Student: What is the target, and where does the binder meet it?

Tutor: It is a DUF2508 family protein from Enterococcus, possibly just one domain of it. The site is mostly helical, with an acidic stretch leading to a more hydrophobic patch. All structures and binding changes here are computed predictions, with nothing measured at the bench.

Student: Here is the target sequence: MLNKKNIMGIIQDHQDEIDQLEYELEQARQWCMTESVKSLSNRLSYLRDNQYRYKLQAKAWGLIEKV

And the starting nanobody, numbered sequentially like the target: QVQLVESGGGLVQAGGSLRLSCAASGRTSGINSMGWFRQAPGKEREIVGAILFITDLIYYADSVRGRVTISRDYAQNTVYLQMNSLKPEDTAVYYCAAKVLVRISGSSEYESYEYWGQGTQVTVSS

Backbone model:
């Protein structure tokens, strides 16, 4: 259940995954894995969009001032 | 503090198969990737392949593509290298390596650390 108690943790979990995926994306680029780079970039965009929505809710709840 | 132990090496005839294992122990929760490398006498060490743990993407070097398979046992923190259609040119010491990511405190950046096993000999006879 999404609430004020857990939402900042969810945002941080997304940030952790984003950071790790960016690290693996760079490795895939170095290996010239063109299709994997494309697929992983799309996955990152989706993950960033989801995190943005959680940040909007956290702002609406007064937990953060900017998104 | 990750320890890597390779196993499964040995002597095999050309055309044969071998399965190498690399078991990781210690602080394994931060392992981002594991890979297989090999070094033949008088040659530089070269990557054989690697698996990225978040995406399960698997890379294979051109020299082995189509003849090897990397797989992972998540429960045992073990990575395998299945080698088929072995050639005398595959003779080498095979090393397992792991890359560990540690978050820099107060940051979204990570430091990476590499750990290596002691290696296992693979000898392919004609």

How do they fit together?

Tutor: The binder's CDR2 lies across the target's Glu24, Trp31 and Leu40, while CDR3 reaches Asp16, Asp19 and Tyr23. CDR1 also touches Tyr23, and the framework's Ile47 rests on Trp31. Every swap is in the binder, and each mutant is built on and compared with the current lead, initially this starting design.

Student: What does I54L/Y59G/K99Q do?

Tutor: It underperforms in silico. In CDR2, Leu54 keeps isoleucine's contacts with the target's Gln20, Leu21 and Glu24, but Gly59 has no ring to lay against Trp31. In CDR3, Gln99 leaves Tyr23 and hydrogen bonds to Gln27 and Gln30. The binder shifts, and its Arg103 loses a salt bridge to Asp16, which the new bonds apparently cannot offset.

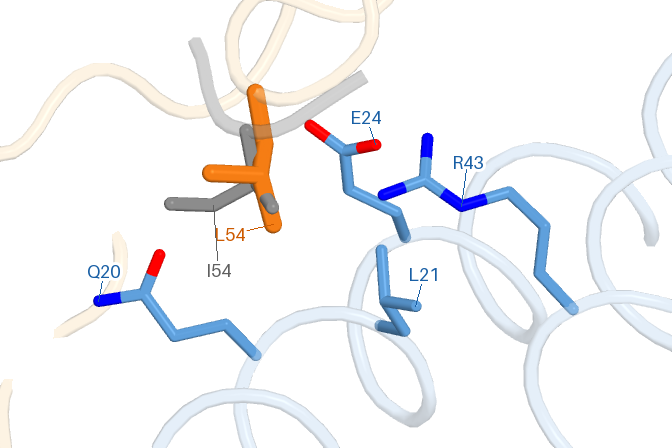
I54L beside target Gln20, Leu21 and Glu24, with the old side chain gray, the new one orange and target residues blue. Only one of the repeated predictions is pictured each time, with dashes for its possible hydrogen bonds; the text counts only contacts that most of the models share.

Student: And L52E/K99I/S112G?

Tutor: This mutant underperforms badly in silico, with no reliable pose. In the current lead, CDR2's Leu52 lies against the target's Glu24, Gln27 and Trp31, so a glutamate there could repel Glu24. Lys99 and, marginally, CDR3's Ser112 touch Tyr23, so those swaps may contribute too.

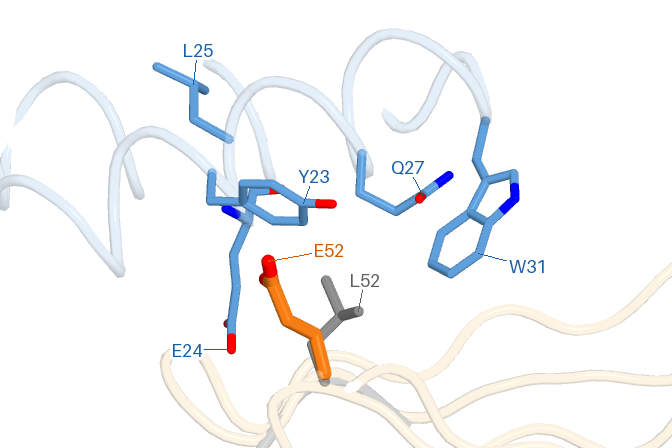
L52E overlaid on the earlier pose, near target Glu24, Gln27 and Trp31.

Student: How about D56R/S108G?

Tutor: It roughly ties in silico, and the current lead stays. CDR2's position 56 makes no lasting target contact with either charge, and CDR3's position 108 only grazes Asp19 before and after. Both seem too peripheral for these swaps to matter.

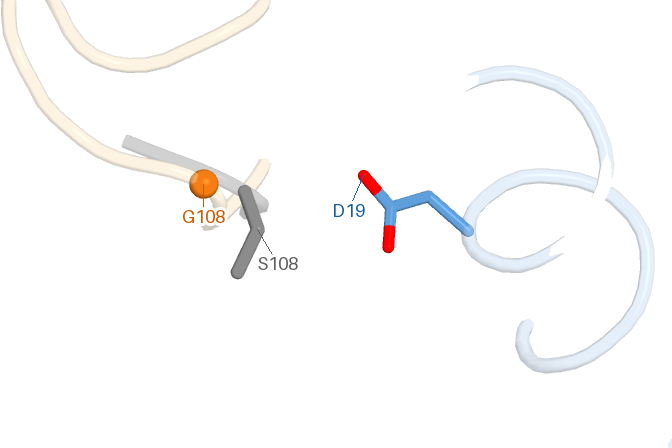
S108G beside target Asp19.

Student: What happens with L57I/Y110N?

Tutor: It outperforms in silico and becomes the current lead. CDR2's Leu57 touches only the target's Ser36, whereas Ile57 also reaches the hydrophobic Met33 and Leu40. In CDR3, Asn110 keeps tyrosine's contact with Asp19 and adds a hydrogen bond to it. The binder's Asn32, in CDR1, also gains a bond to the backbone of Gln20. Either swap could be responsible.

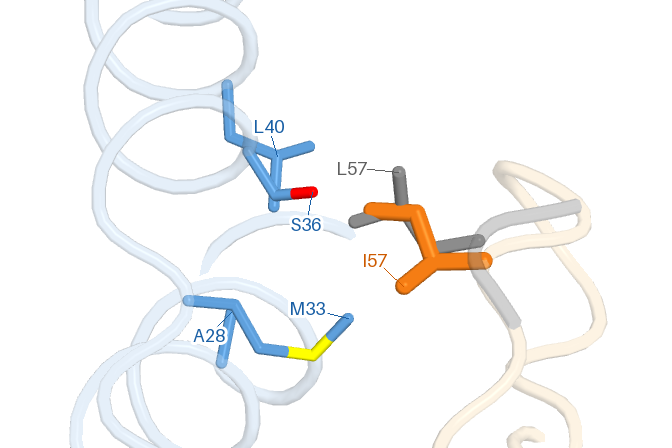
L57I among target Met33, Ser36 and Leu40.

Student: What about L52K/L101W/N110Y?

Tutor: In silico it underperforms by a wide margin, and no dependable complex emerges. Lys52 would bring a charge against the target's Trp31, perhaps costing more than nearby Glu24 repays. Trp101 adds bulk where CDR3's leucine fits against Gln20 and Tyr23, and Tyr110 replaces the asparagine bonded to Asp19.

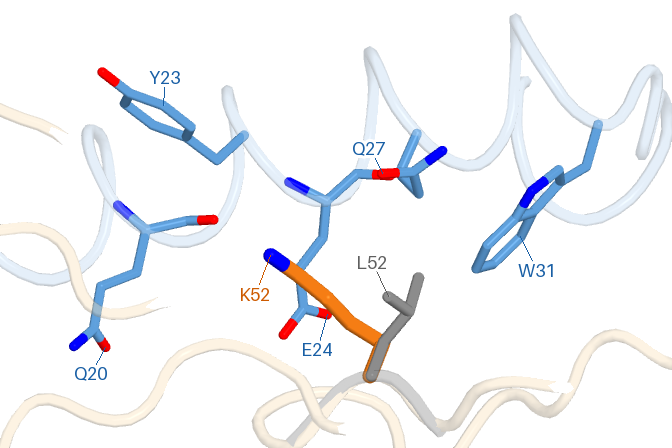
L52K overlaid on the earlier pose, near target Glu24, Gln27 and Trp31.

Student: And L52N/I58W/R103M?

Tutor: It underperforms heavily in silico, without a trustworthy pose. Asn52 offers the target's Trp31 less hydrophobic surface than leucine does, and Met103 cannot make arginine's salt bridges from CDR3 to Asp16 and Asp19. CDR2's Ile58 only brushes Met33, so tryptophan's effect there is hard to judge.

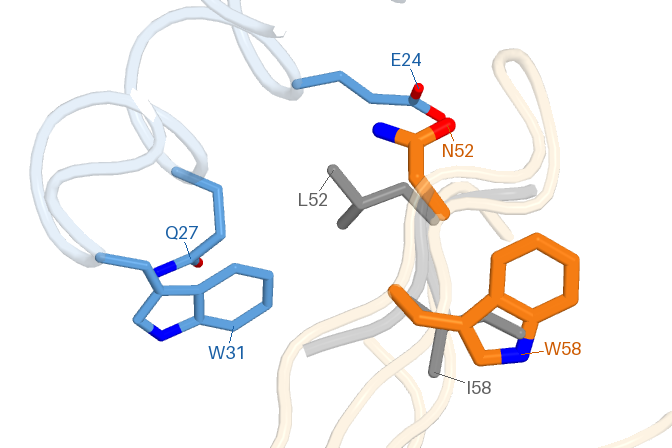
L52N and I58W overlaid on the earlier pose, with target Glu24, Gln27 and Trp31.

Student: How does L52I/F53N/S112W fare?

Tutor: It underperforms sharply in silico and cannot be placed with confidence. Ile52 stays hydrophobic but branches closer to the backbone, which may fit poorly. The binder's Phe53 bonds to the target's Glu24 through its backbone, so asparagine might act by reshaping CDR2. Trp112 could crowd Tyr23, where serine now rests.

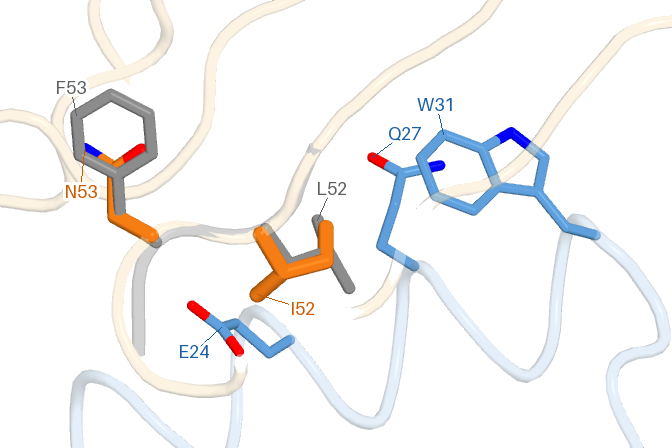
L52I and F53N overlaid on the earlier pose, with target Glu24, Gln27 and Trp31.

Student: What of N32R/Y59R/S112W?

Tutor: This one also underperforms greatly in silico, with its position unresolved. Arg32 replaces the short side chain bonded to the target's Gln20 backbone, and Arg59 puts a charge where tyrosine covers Trp31 and Met33. Trp112 again adds bulk by Tyr23, so no single cause stands out.

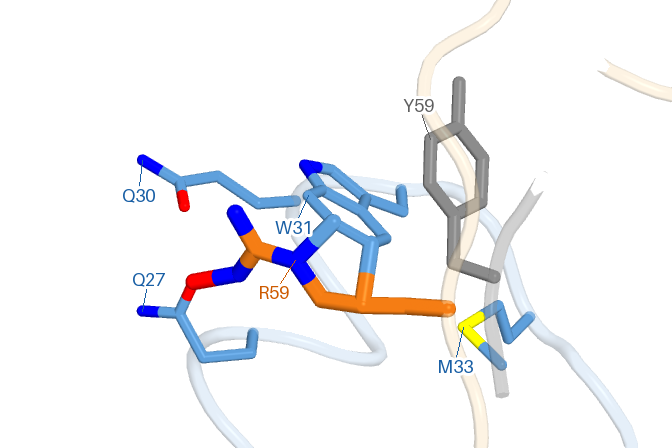
Y59R near target Trp31 and Met33.

Student: And I54V/N110Y?

Tutor: The pair underperforms in silico. The smaller Val54 keeps the target's Leu21 and Glu24 but loses Gln20, as does the binder's Asn32. Tyr110 hydrogen bonds to Asp16 instead of Asp19. The loosened contact around Gln20 may be the cost.

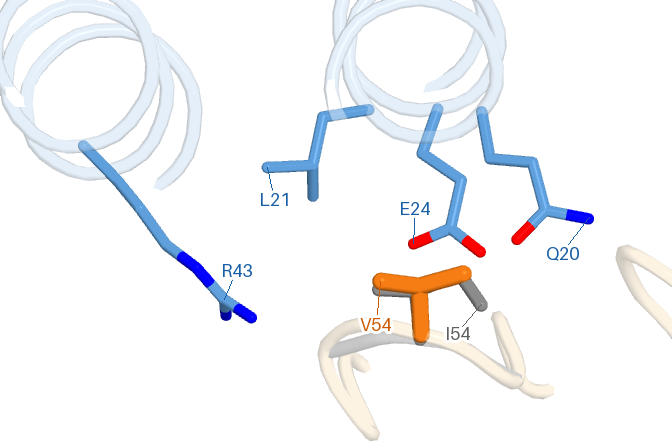
I54V beside target Gln20, Leu21 and Glu24.

Student: What does T55I/S108H do?

Tutor: It underperforms severely in silico, leaving no credible pose. CDR2's Thr55 touches the target's Leu40 and bonds to Glu24 through both backbone and hydroxyl. Isoleucine lacks that hydroxyl, making it a likelier cause than His108, at a position that scarcely reaches Asp19.

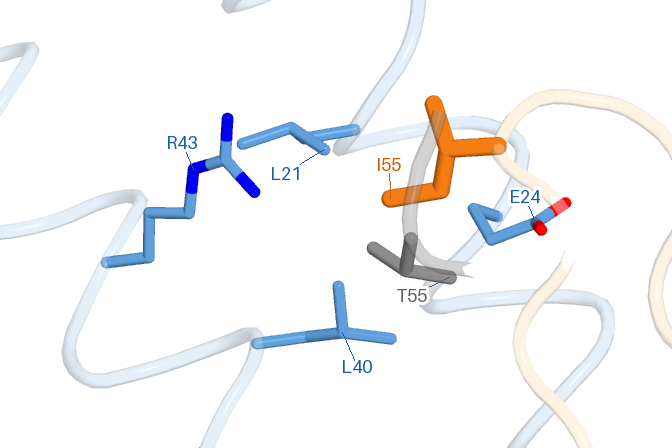
T55I near target Leu21, Glu24 and Leu40.

Student: How about I54F/Y59T/S112A?

Tutor: In silico, it underperforms by a long way. Phe54 keeps isoleucine's contacts and adds the target's Glu17, while Ala112 still touches Tyr23. But Thr59 loses Trp31, the binder's Leu52 comes away from Gln27 and Trp31, and Asn32 loses its bond to Gln20. I suspect the disturbed packing around Trp31, although the larger Phe54 may play a part.

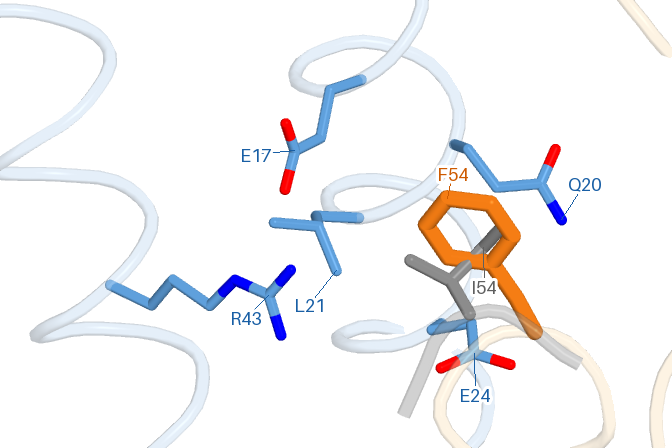
I54F among target Glu17, Gln20, Leu21 and Glu24.

Student: And I57L/K99M/N110Y?

Tutor: It underperforms in silico. Leu57 keeps only the target's Leu40, and Tyr110 moves from Asp19 to Tyr23 and Glu26. Met99 settles against Gln27 and Trp31, where lysine merely skims Gln27. The binder shifts much as it does with Gln99, suggesting that Lys99 helps maintain the pose.

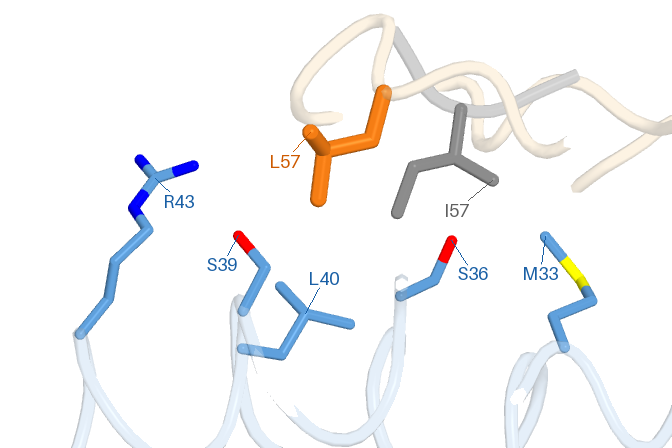
I57L near target Met33, Ser36 and Leu40.

Student: What happens with I54V/T55S/N110Y?

Tutor: This mutant outperforms in silico, and all three swaps carry forward. Ser55 gives up the target's Leu40 but keeps both kinds of bond to Glu24. Val54 retains Gln20 and adds a backbone bond to Arg43, while Tyr110 bonds to Asp16 and lies against Asp19 and Tyr23. Since I54V/N110Y alone underperforms, T55S makes the difference in this combination, perhaps because shedding a methyl group lets CDR2 settle better.

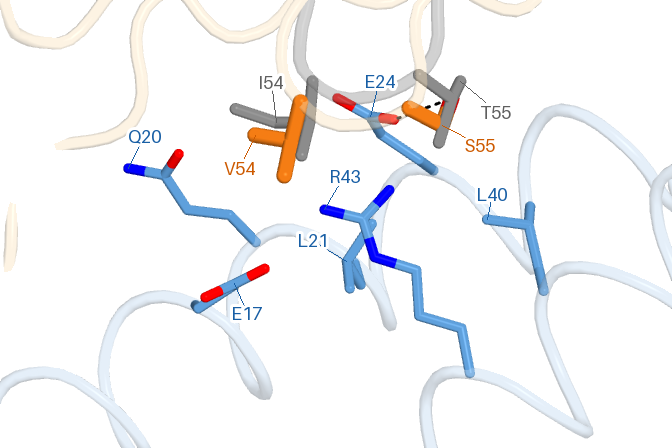
I54V and T55S near target Gln20, Leu21, Glu24 and Arg43.

Student: What about S55Y/I57Y/Y110Q?

Tutor: It underperforms drastically in silico, with no convincing pose. Tyr55 has a hydroxyl, but probably too far out to replace serine's bond to the target's Glu24. Tyr57 may crowd Met33, Ser36 and Leu40, and Gln110 removes the ring resting on Asp19 and Tyr23.

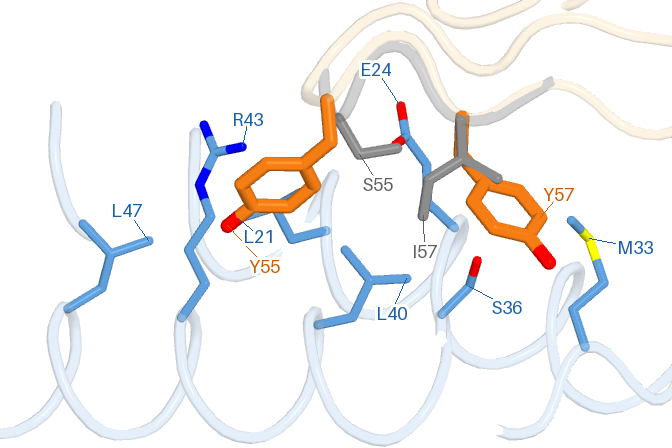
S55Y and I57Y overlaid on the earlier pose, near target Glu24, Met33, Ser36 and Leu40.

Student: And L52F/Y110F/S112P?

Tutor: It outperforms in silico and takes over as the current lead. Phe52 keeps leucine's contacts and adds the target's Ala28 and Met33, plausibly filling that hydrophobic patch better. Phe110 loses the hydrogen bond to Asp16 but lies against Asp16, Asp19 and Gln20, with a backbone bond to Tyr23. Pro112 rests on Tyr23, where serine had no stable contact. The gain comes despite the binder's Arg103 losing Asp19, and the three swaps share the credit.

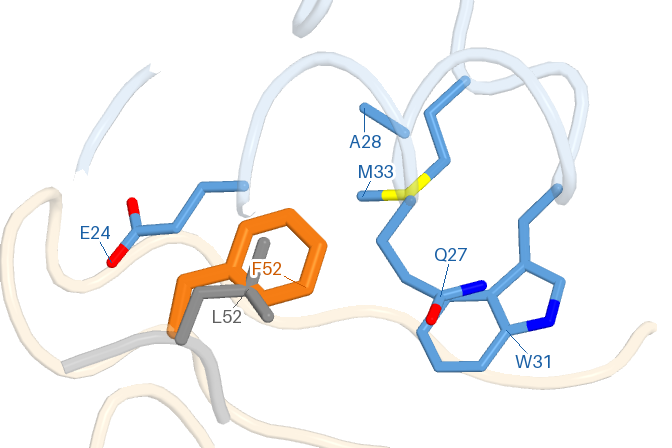
L52F among target Glu24, Gln27, Ala28, Trp31 and Met33.

Student: How does S55K/S108T fare?

Tutor: It underperforms by a large margin in silico. Lysine might seem a natural partner for the target's Glu24, yet Lys55 loses serine's bonds and finds no stable contact. The binder shifts, its Phe53 also loses Glu24, and Thr108 only grazes Glu22 in place of Asp19. Lysine is probably too long for this spot.

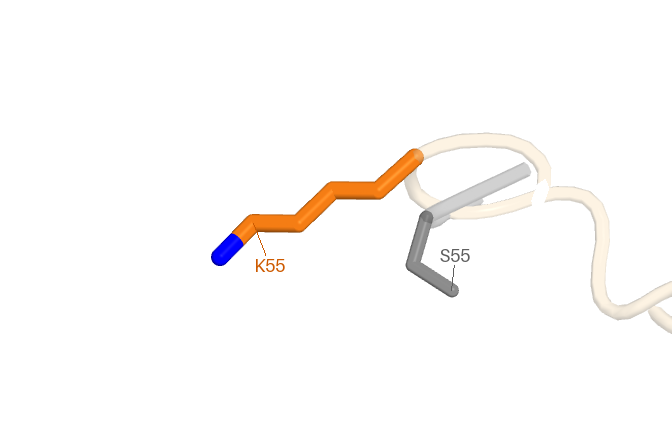
S55K with the old binder overlaid on the new pose, and no target residue close enough to draw.

Student: Which design comes out best overall?

Tutor: The one carrying L52F/I54V/T55S/L57I/Y110F/S112P relative to the start. It far outperforms the starting design in silico, with a confidently predicted interface.

Its sequence is: QVQLVESGGGLVQAGGSLRLSCAASGRTSGINSMGWFRQAPGKEREIVGAIFFVSDIIYYADSVRGRVTISRDYAQNTVYLQMNSLKPEDTAVYYCAAKVLVRISGSSEFEPYEYWGQGTQVTVSS

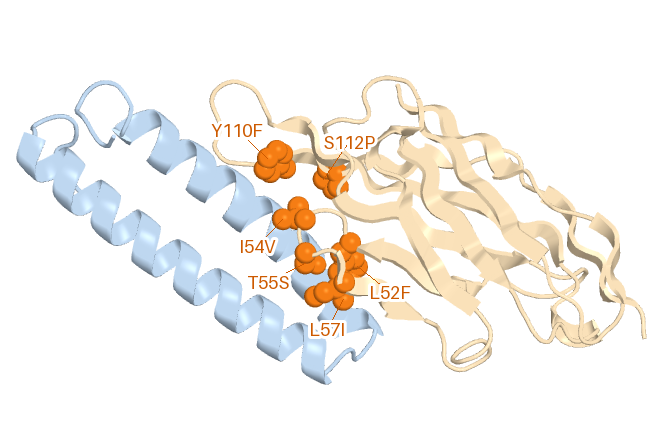
The final complex, with the target pale blue, the binder pale orange and side chains that differ from the start as orange spheres.

Student: So what does this target want from a binder?

Tutor: The predictions favor a CDR2 that grips the target's Glu24 through the backbone of binder positions 53 to 55 and a small hydroxyl side chain at 55, preferably serine alongside Val54. They favor aromatic Phe52 and Tyr59 against Trp31 and Met33, supported by Ile47 and Ala50, with aliphatic Ile57 against Ser36 and Leu40.

Further along the site, they favor the binder's Asn32 bonding to Gln20, Lys99 bonding to Gln27 and Arg103 pairing with Asp16. Leu101, Phe110 and Pro112 supply nonpolar packing along the helix from Asp16 to Tyr23.

They disfavor charged or polar side chains at 52, larger ones at 55, and replacing Tyr59 or Lys99. Even isoleucine at 52 appears only in an underperforming mutant, so shape may matter as well as hydrophobicity. Since the swaps come in groups, most of these single-position preferences remain inferences.